Student: A methionine on a helix, flanked by glutamates, marks this site on an XRE family transcriptional regulator from Burkholderiales. The target sequence is: MQSSRLNPPAQKDLRRAFAEAIVERRNELAVSQEMLAEACDLSVSYVSLLERGQRNLTVYSAAKLAAALGMQTSQLVLLAEAKLKNLKRQ

The starting binder is an antibody Fv: VH: QVQLQQPGTDLVKPGASVKLSCKASGYTSNIVFLHWVKQRPGQGLEWIGNILIRNGKTNQNEKFKNKATLTVDKSSSTAYMHLSSLTSEDSAVYYCAIEYRGEYYWGQGTTLTVSS VL: DIVMTQSQKFMSTSVGDRVSVTCKASQNIGTYLAWYQQKPGQSPKALIYSASNRFSGVPDRFTGSGSGTDFTLTISDVQSEDLTEYFCEQGYARPLTFGGGTKLEIK

Folding the sequences together gives this model.
Amino acid sequence: MQSSRLNPPAQKDLRRAFAEAIVERRNELAVSQEMLAEACDLSVSYVSLLERGQRNLTVYSAAKLAAALGMQTSQLVLLAEAKLKNLKRQ
Amino acid sequence: QVQLQQPGTDLVKPGASVKLSCKASGYTSNIVFLHWVKQRPGQGLEWIGNILIRNGKTNQNEKFKNKATLTVDKSSSTAYMHLSSLTSEDSAVYYCAIEYRGEYYWGQGTTLTVSS
Amino acid sequence: DIVMTQSQKFMSTSVGDRVSVTCKASQNIGTYLAWYQQKPGQSPKALIYSASNRFSGVPDRFTGSGSGTDFTLTISDVQSEDLTEYFCEQGYARPLTFGGGTKLEIK
């Protein structure tokens, strides 16, 4: 009874992948969580939760973060998918 | 389409100050952070700091805290770096740079010469 | 500050060869490393981010590798326009810091 159904990543792993992508990109810009939050009209606490992997990223928040991080939303997702790939190797 | 315009050269005397400019053209409303980088021959590149265009808040390399002051005039889409108490060590090329849509855009740089 | 060391200032190579430029960080920076190319009289051009990912429009002959403290930019099938200077940069911690550069020369 094997199906063609895809196996989506675990919620924890996806949260961690986006957290790592956001942290990496923010560090490359040399900005604080406060400055990033200000740049994209998100609360500092929300950015902090995202970076700790304790909140799912909505599509709208992803678009805001990507723009503030100097990238397209698709590029942020691709970076996160690269992080997810490394997590699965471990 | 985004371009960063910097004056090509500036010649100043020791002890003076100078205000270097970086004018953005193109989709300037989408520029969020702007960086300044110093390059001396033989010393490579040094990150000076960045500025949040929206409100002028800065992060600066501690090495440049008392040397450089970063500001922005949003209405003219121009970022400024004020360098004070100039010495021969300040002679360098100064670049501005931004990240936009996953690409890095650099100005052509301003060559500052502090004559002795 | 995190010190980025490019131990060779100059490297000799020939068109068509394979050459590797190295960069060492003074502490573990994970994969938070970028590579830049700079031609004489021009501003830097970004080649690689996150240690191994090419920026848009960067030829496939440029490959980044490494993690932790040791990083390599490899240029396969070197072209004449590649005979210029390369810098690494860490994006792990403020202040952002750069390697001293490696200049590739003919011969």
């Amino acid at each position: 009874m094997q199906s063609s159904r895809l196996n989506p990543p675990a919620q924890k792993d996806l949260r961690r992948a986006f957290a790592e992508a956001i942290v990496e990109r923010r560090n490359e810009l040399a900005v604080s969580q406060e400055m990033l939050a200000e740049a994209c009209d998100l609360s500092v606490s929300y950015v902090s939760l995202l970076e700790r992997g304790q909140r799912n990223l909505t599509v709208y928040s992803a678009a805001k973060l990507a723009a503030a991080l100097g990238m397209q939303t698709s590029q942020l997702v691709l970076l996160a998918e690269a992080k997810l790939k490394n997590l699965k190797r471990q | 389409q985004v371009q960063l315009q910097q004056p090509g050269t500036d010649l100043v005397k020791p002890g003076a100050s100078v205000k270097l400019s970086c004018k953005a053209s193109g989709y300037t409303s989408n520029i969020v952070f702007l960086h300044w980088v110093k390059q001396r021959p033989g010393q490579g590149l040094e990150w000076i700091g960045n500025i949040l265009i929206r409100n002028g808040k800065t992060n600066q390399n501690e090495k440049f805290k008392n040397k450089a002051t970063l500001t922005v005039d949003k209405s003219s889409s121009t970022a400024y770096m004020h360098l004070s108490s100039l010495t021969s060590e300040d002679s360098a090329v100064y670049y501005c740079a931004i990240e936009y849509r996953g690409e890095y855009y650099w100005g052509q740089g301003t060559t500052l010469t502090v004559s002795s | 500050d995190i010190v980025m060391t490019q131990s060779q200032k100059f490297m000799s190579t020939s068109v068509g060869d394979r050459v590797s430029v190295t960069c060492k960080a003074s502490q573990n920076i994970g994969t938070y490393l970028a590579w830049y190319q700079q031609k004489p009289g021009q501003s830097p051009k970004a080649l690689i981010y996150s240690a191994s990912n090419r920026f848009s429009g960067v030829p496939d002959r440029f490959t980044g590798s490494g993690s932790g403290t040791d990083f390599t930019l490899t240029i396969s099938d070197v072209q004449s326009e590649d005979l210029t200077e390369y810098f690494c940069e860490q994006g792990y911690a403020r202040p952002l810091t750069f390697g001293g550069g490696t200049k590739l020369e003919i011969k």

How do they meet?

Tutor: Structures and binding effects alike are computed here, not measured. Numbering runs sequentially along each chain, without an antibody scheme. That methionine, target M35, lies against heavy-chain F33 and N59. Heavy-chain CDR-H2 faces the acidic target residues E34, E38 and D41, CDR-H3 meets the loop at target G70, and the light chain approaches target E24 through A30. Each design is made from the best so far, the incumbent, and compared with it.

Student: What do heavy-chain R101Y and light-chain Y32F together do to affinity?

Tutor: They reduce predicted affinity, so neither is kept. Heavy-chain R101 rests against target Q72 and hydrogen-bonds through its backbone to G70 and Q75, while light-chain Y32 covers target E24 and N27. The variant cannot be placed reliably, and neither mutation can be blamed alone.

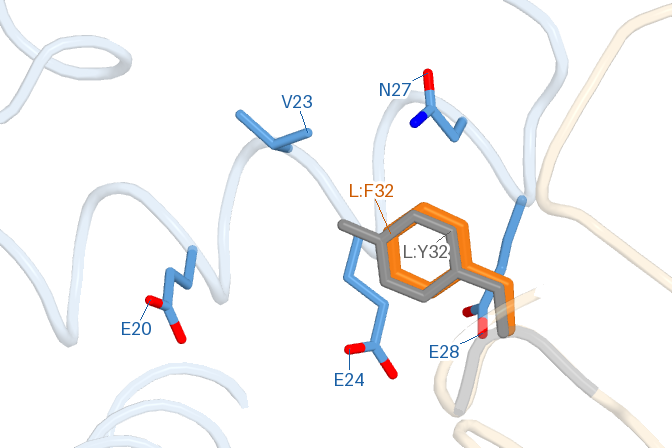
Light-chain Y32F near target E24, N27 and E28, with the old side chain gray, the new one orange and target residues blue. These views use one predicted model apiece and draw its polar contacts as dashes; the discussion ignores those that don't recur across predictions.

Student: How would heavy-chain T58V change the interaction?

Tutor: It would weaken it greatly, by prediction, so threonine stays. T58 only grazes target M35, and the variant's pose is uncertain, so the contacts don't explain why trading a hydroxyl for a methyl costs so much.

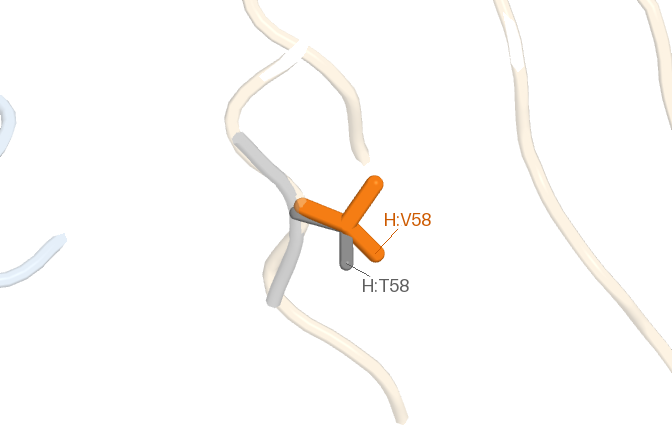
Heavy-chain T58V laid onto the earlier design's pose, with no target residue close enough to draw.

Student: Relative to the incumbent, would heavy-chain N50R be expected to raise or lower binding?

Tutor: Lower it, most likely, and by a lot. N50 hydrogen-bonds to the backbone of target L29 and A30. There is no dependable pose with arginine, but its much longer side chain probably cannot fit where the small amide does. Asparagine stays.

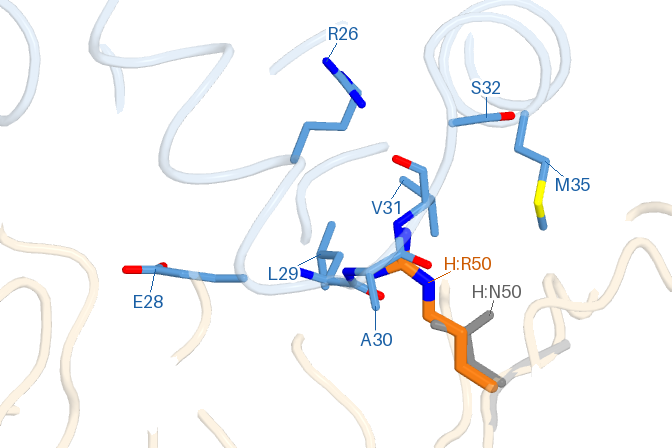
Heavy-chain N50R laid onto the earlier design's pose, near target L29, A30, V31 and M35.

Student: Is binding better after heavy-chain E99V, or not?

Tutor: Far better in the prediction, and this design becomes the incumbent. Glutamate lies against target R25 and L29; valine lies against L29 and G70, while heavy-chain F33 loses contact with target L29. The likely benefit is removing a charge that is costly to bury beside a leucine and forms no salt bridge with target R25.

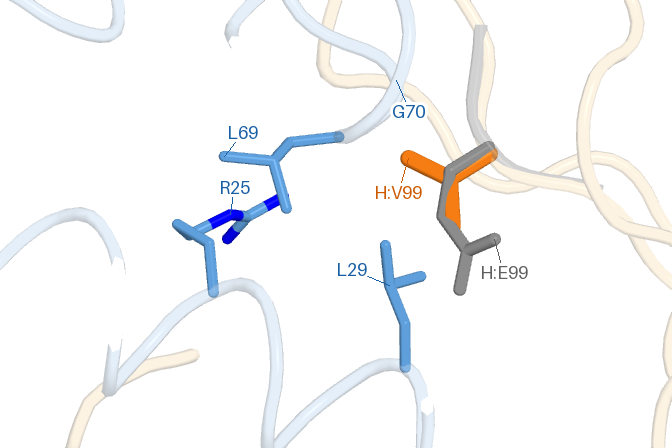
Heavy-chain E99V with target R25, L29, L69 and G70.

Student: What does heavy-chain R101Q do to affinity?

Tutor: It leaves predicted affinity about the same, so the incumbent stands. Glutamine keeps the backbone hydrogen bonds to target G70 and Q75 and the contact with Q72. Apparently none of these needs arginine's charge.

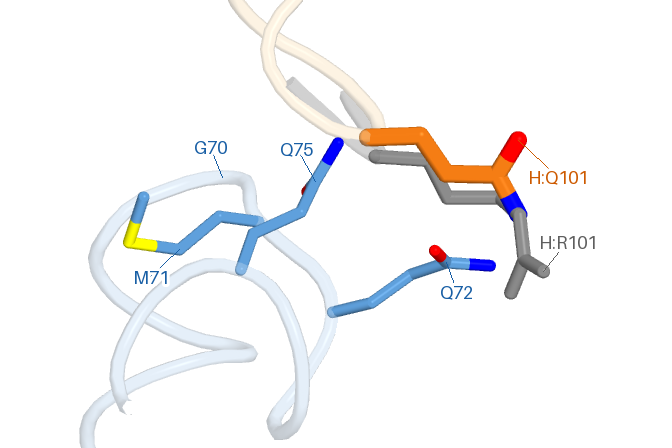
Heavy-chain R101Q with target G70, M71, Q72 and Q75.

Student: How would heavy-chain L52I with light-chain Y92A change the interaction?

Tutor: They are predicted to weaken it sharply, and both are dropped. Heavy-chain L52 sits against target A39, while light-chain Y92 now only brushes target N27. With no trustworthy pose, the effect of moving leucine's branch cannot be separated from that of removing the ring.

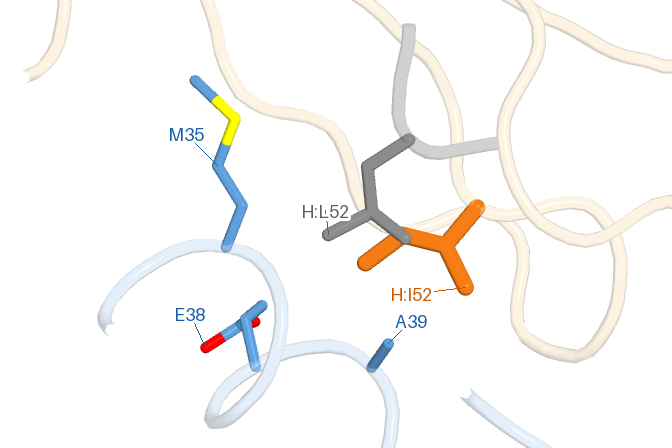
Heavy-chain L52I with target M35, E38 and A39.

Student: Would heavy-chain L52E be expected to raise or lower binding?

Tutor: Lower it, most likely, so leucine stays. A nonpolar contact with target A39 gives way to a negative charge near target E38, suggesting repulsion. E38 also switches its salt bridge from heavy-chain K57 to heavy-chain R54.

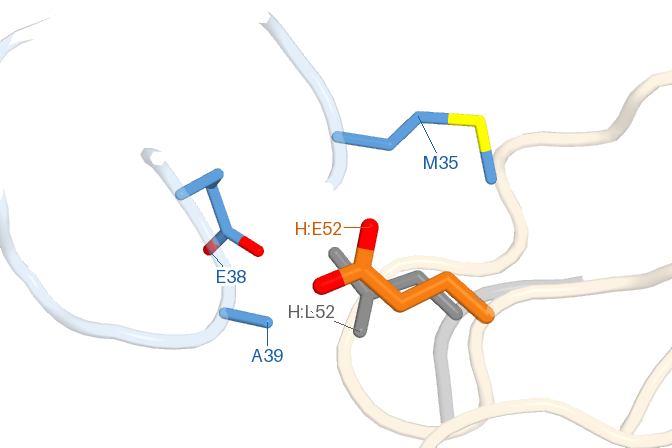
Heavy-chain L52E with target M35, E38 and A39.

Student: Is binding better after heavy-chain R54G, or not?

Tutor: Not better; it is predicted to be far worse, and is discarded. Arginine hydrogen-bonds to the backbone of target E38 and forms a salt bridge with D41, whereas glycine makes no lasting contact. Heavy-chain I31 gains contact with target A39 and A68 as heavy-chain V32 leaves A68, which apparently cannot replace those polar bonds.

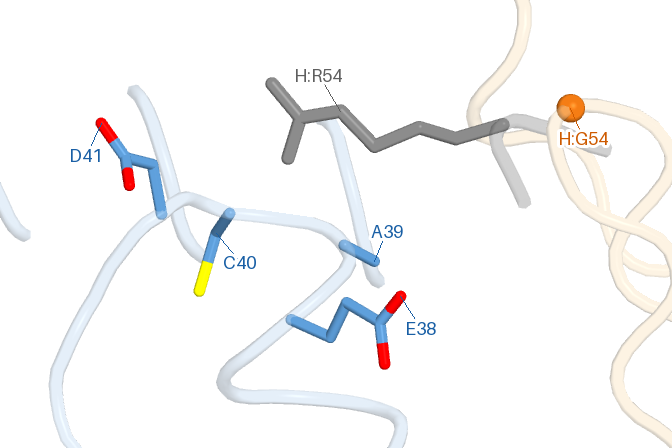
Heavy-chain R54G with target E38, A39, C40 and D41.

Student: What do heavy-chain R54K and light-chain N53T do to affinity?

Tutor: They raise predicted affinity, and both enter the incumbent. Lysine keeps arginine's bonds to target E38 and D41. Light-chain position 53 has no stable target contact before or after, and heavy-chain G102 loses its hydrogen bond to target Q75. These contacts don't explain the gain, and neither mutation can take sole credit.

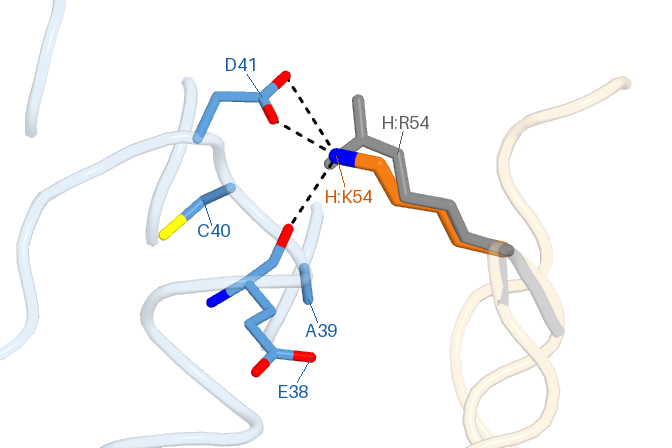
Heavy-chain R54K with target E38, A39, C40 and D41.

Student: How would light-chain L96M change the interaction?

Tutor: It would weaken the modelled interaction, so leucine stays. Both residues touch target A30. Elsewhere, heavy-chain I31 replaces V32 against target A68, and light-chain S50 gains a hydrogen bond to target E28. The cause is unclear, though flexible methionine may fit less snugly.

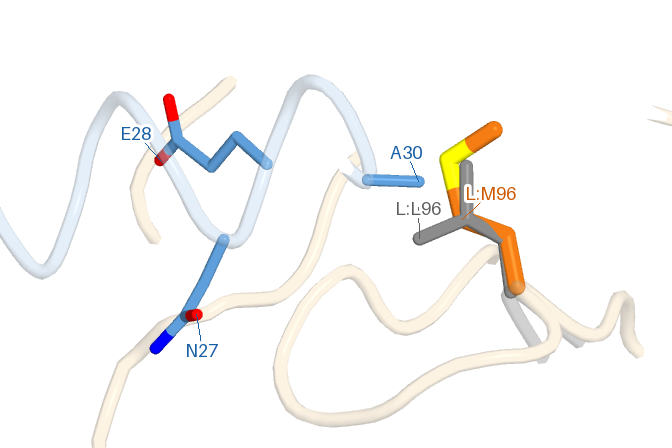
Light-chain L96M with target N27, E28 and A30.

Student: Would heavy-chain Y100G be expected to raise or lower binding?

Tutor: Lower it, most likely, and it is not kept. Either residue only skims target G70, but with glycine, neighbouring heavy-chain R101 loses its backbone bond to target G70 and its contact with Q72. Tyrosine may hold CDR-H3 in shape.

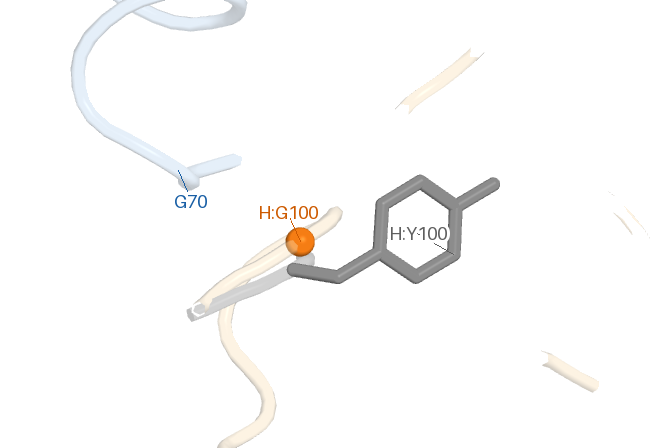
Heavy-chain Y100G with target G70.

Student: Is binding better after light-chain S50T, or not?

Tutor: No, predicted binding is worse, so serine stays. Serine hydrogen-bonds to target E24, and threonine reaches both E24 and E28. The contacts don't account for the loss; an added hydrogen bond need not be a net gain.

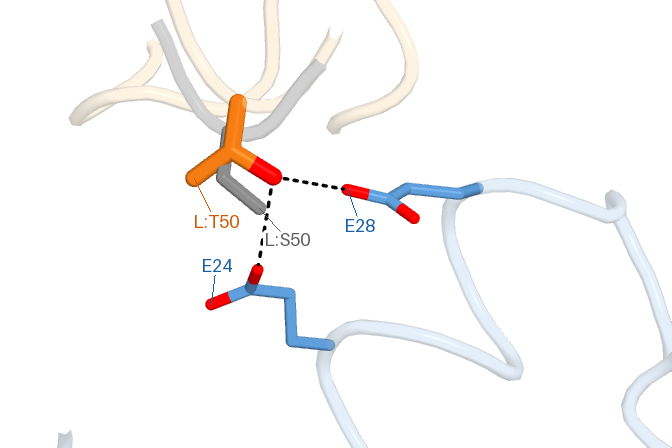
Light-chain S50T with target E24 and E28.

Student: What do heavy-chain F33W and L52I do to affinity?

Tutor: They greatly reduce computed affinity, and neither is kept. Tryptophan retains phenylalanine's contacts with target V31 and M35 but loses A39, which isoleucine scarcely reaches. Heavy-chain N50 loses its bond to target A30, and heavy-chain I31 meets target A67 and A68 as V32 withdraws. The hydrophobic fit seems disturbed, but either mutation could be responsible.

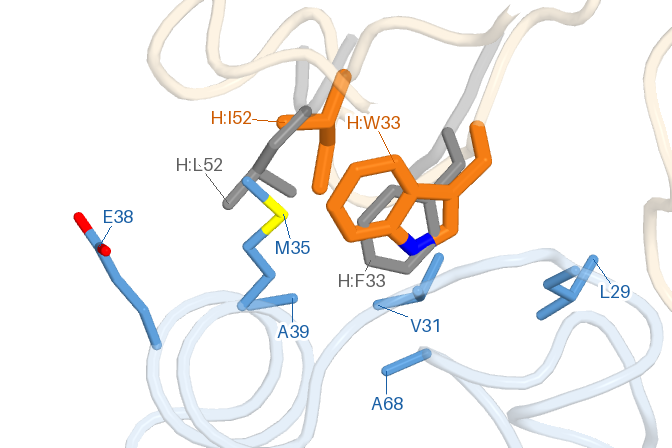
Heavy-chain F33W and L52I with target V31, M35, A39 and A68.

Student: How would heavy-chain Y104D change the interaction?

Tutor: It is predicted to strengthen it, giving a new incumbent. Tyrosine only grazes target R25, and aspartate has no steady target contact. Meanwhile, heavy-chain L52 gains target M35, and light-chain T31 hydrogen-bonds to target E24 and K83. Heavy-chain V99 loses target L29, and light-chain S50 loses target E24. The benefit may be indirect, through a shift in how the antibody sits.

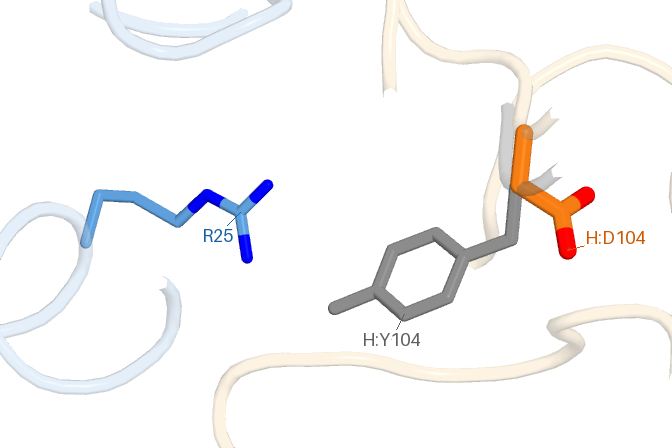
Heavy-chain Y104D with target R25.

Student: Would heavy-chain G102N be expected to raise or lower binding?

Tutor: Neither; predicted binding is about unchanged, so glycine stays. Asparagine preserves the backbone bond to target G70 and adds contact with Q75, to no evident benefit.

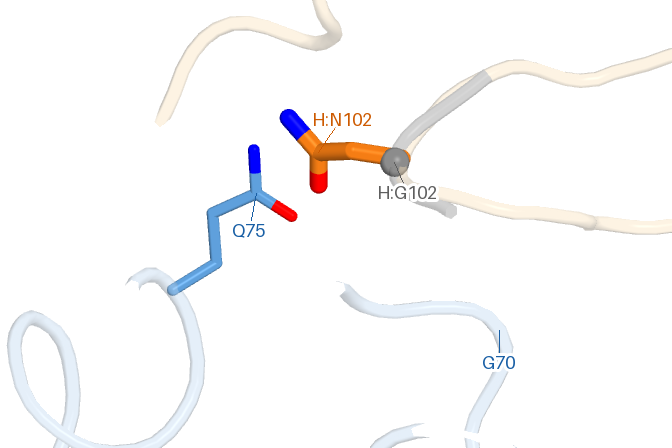
Heavy-chain G102N with target G70 and Q75.

Student: Is binding better after heavy-chain R101Q with light-chain Y32R, or not?

Tutor: Not better; it is computed to be about the same, and the incumbent stands. Glutamine keeps the backbone bond to target G70 but loses Q72. Light-chain R32 lies against target E24 and E28, where tyrosine meets E24 and N27.

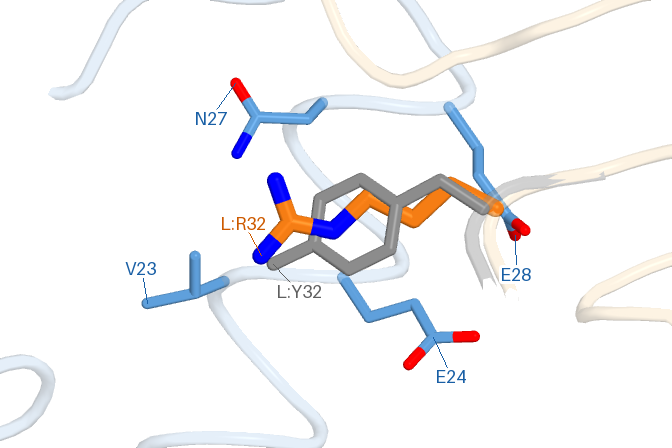
Light-chain Y32R with target V23, E24, N27 and E28.

Student: What does heavy-chain L52H do to affinity?

Tutor: It reduces predicted affinity steeply, so leucine remains. Histidine keeps target A39 but trades M35 for A68, whose backbone it hydrogen-bonds. Heavy-chain V32 loses target A68, and heavy-chain K54 loses its bonds to target E38 and D41. The polar ring probably unsettles CDR-H2.

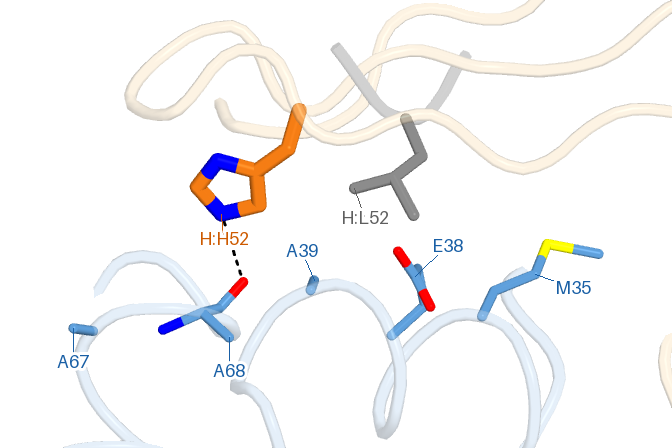
Heavy-chain L52H with target M35, E38, A39 and A68.

Student: How would light-chain Y32R alone change the interaction?

Tutor: By prediction, it would hardly change it, and it is not adopted. Contact again shifts from target N27 to E28, with E24 retained. Arginine forms no salt bridge with either glutamate, which may be why its charge adds nothing.

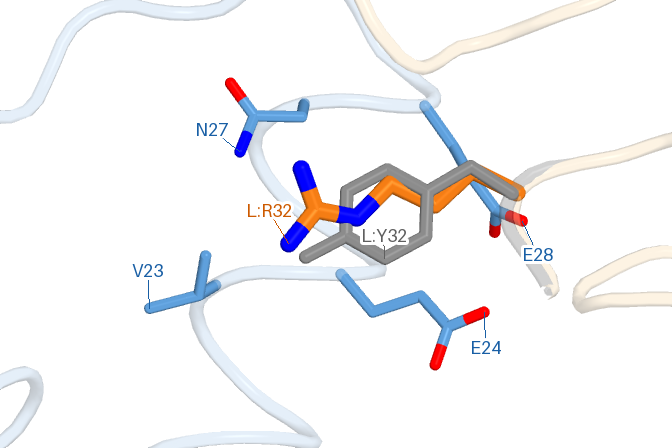
Light-chain Y32R with target V23, E24, N27 and E28.

Student: Which design is best overall?

Tutor: The one carrying heavy-chain R54K, E99V and Y104D with light-chain N53T. It is predicted to bind far better than the start, with a confidently modelled interface: VH: QVQLQQPGTDLVKPGASVKLSCKASGYTSNIVFLHWVKQRPGQGLEWIGNILIKNGKTNQNEKFKNKATLTVDKSSSTAYMHLSSLTSEDSAVYYCAIVYRGEDYWGQGTTLTVSS VL: DIVMTQSQKFMSTSVGDRVSVTCKASQNIGTYLAWYQQKPGQSPKALIYSASTRFSGVPDRFTGSGSGTDFTLTISDVQSEDLTEYFCEQGYARPLTFGGGTKLEIK

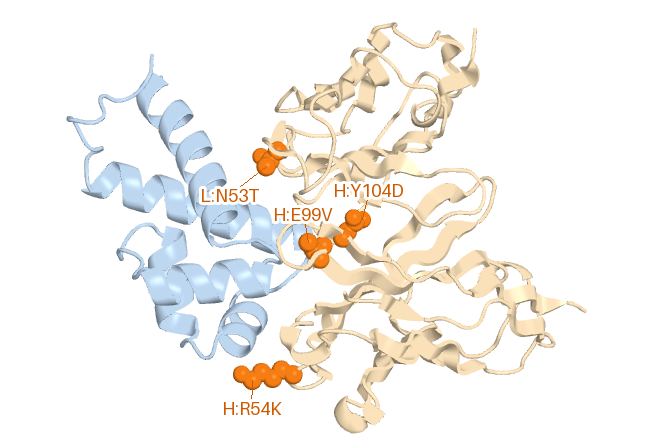
The whole final complex, target pale blue and binder pale orange, with side chains that differ from the start as orange spheres.

Student: What does this target want from a binder?

Tutor: The predictions favor a nonpolar centre: valine over glutamate at heavy-chain 99, near target G70, with heavy-chain F33 and L52 against target M35 and A39, and light-chain L96 against target A30. At the acidic edge, they favor a positive side chain at heavy-chain 54 for target D41, alongside the untested heavy-chain K57 at target E34 and E38.

Backbone hydrogen bonds also carry the interface. The small amide of heavy-chain N50 suits target L29 and A30, while heavy-chain 101 and 102 hold target G70 through their main chain and tolerate glutamine and asparagine respectively. Residues with little direct contact matter too: the predictions prefer heavy-chain T58, Y100 and D104.

They disfavor glutamate or histidine at heavy-chain 52, arginine at heavy-chain 50, glycine at heavy-chain 54 or 100, and even the mild swaps to threonine at light-chain 50 and methionine at light-chain 96.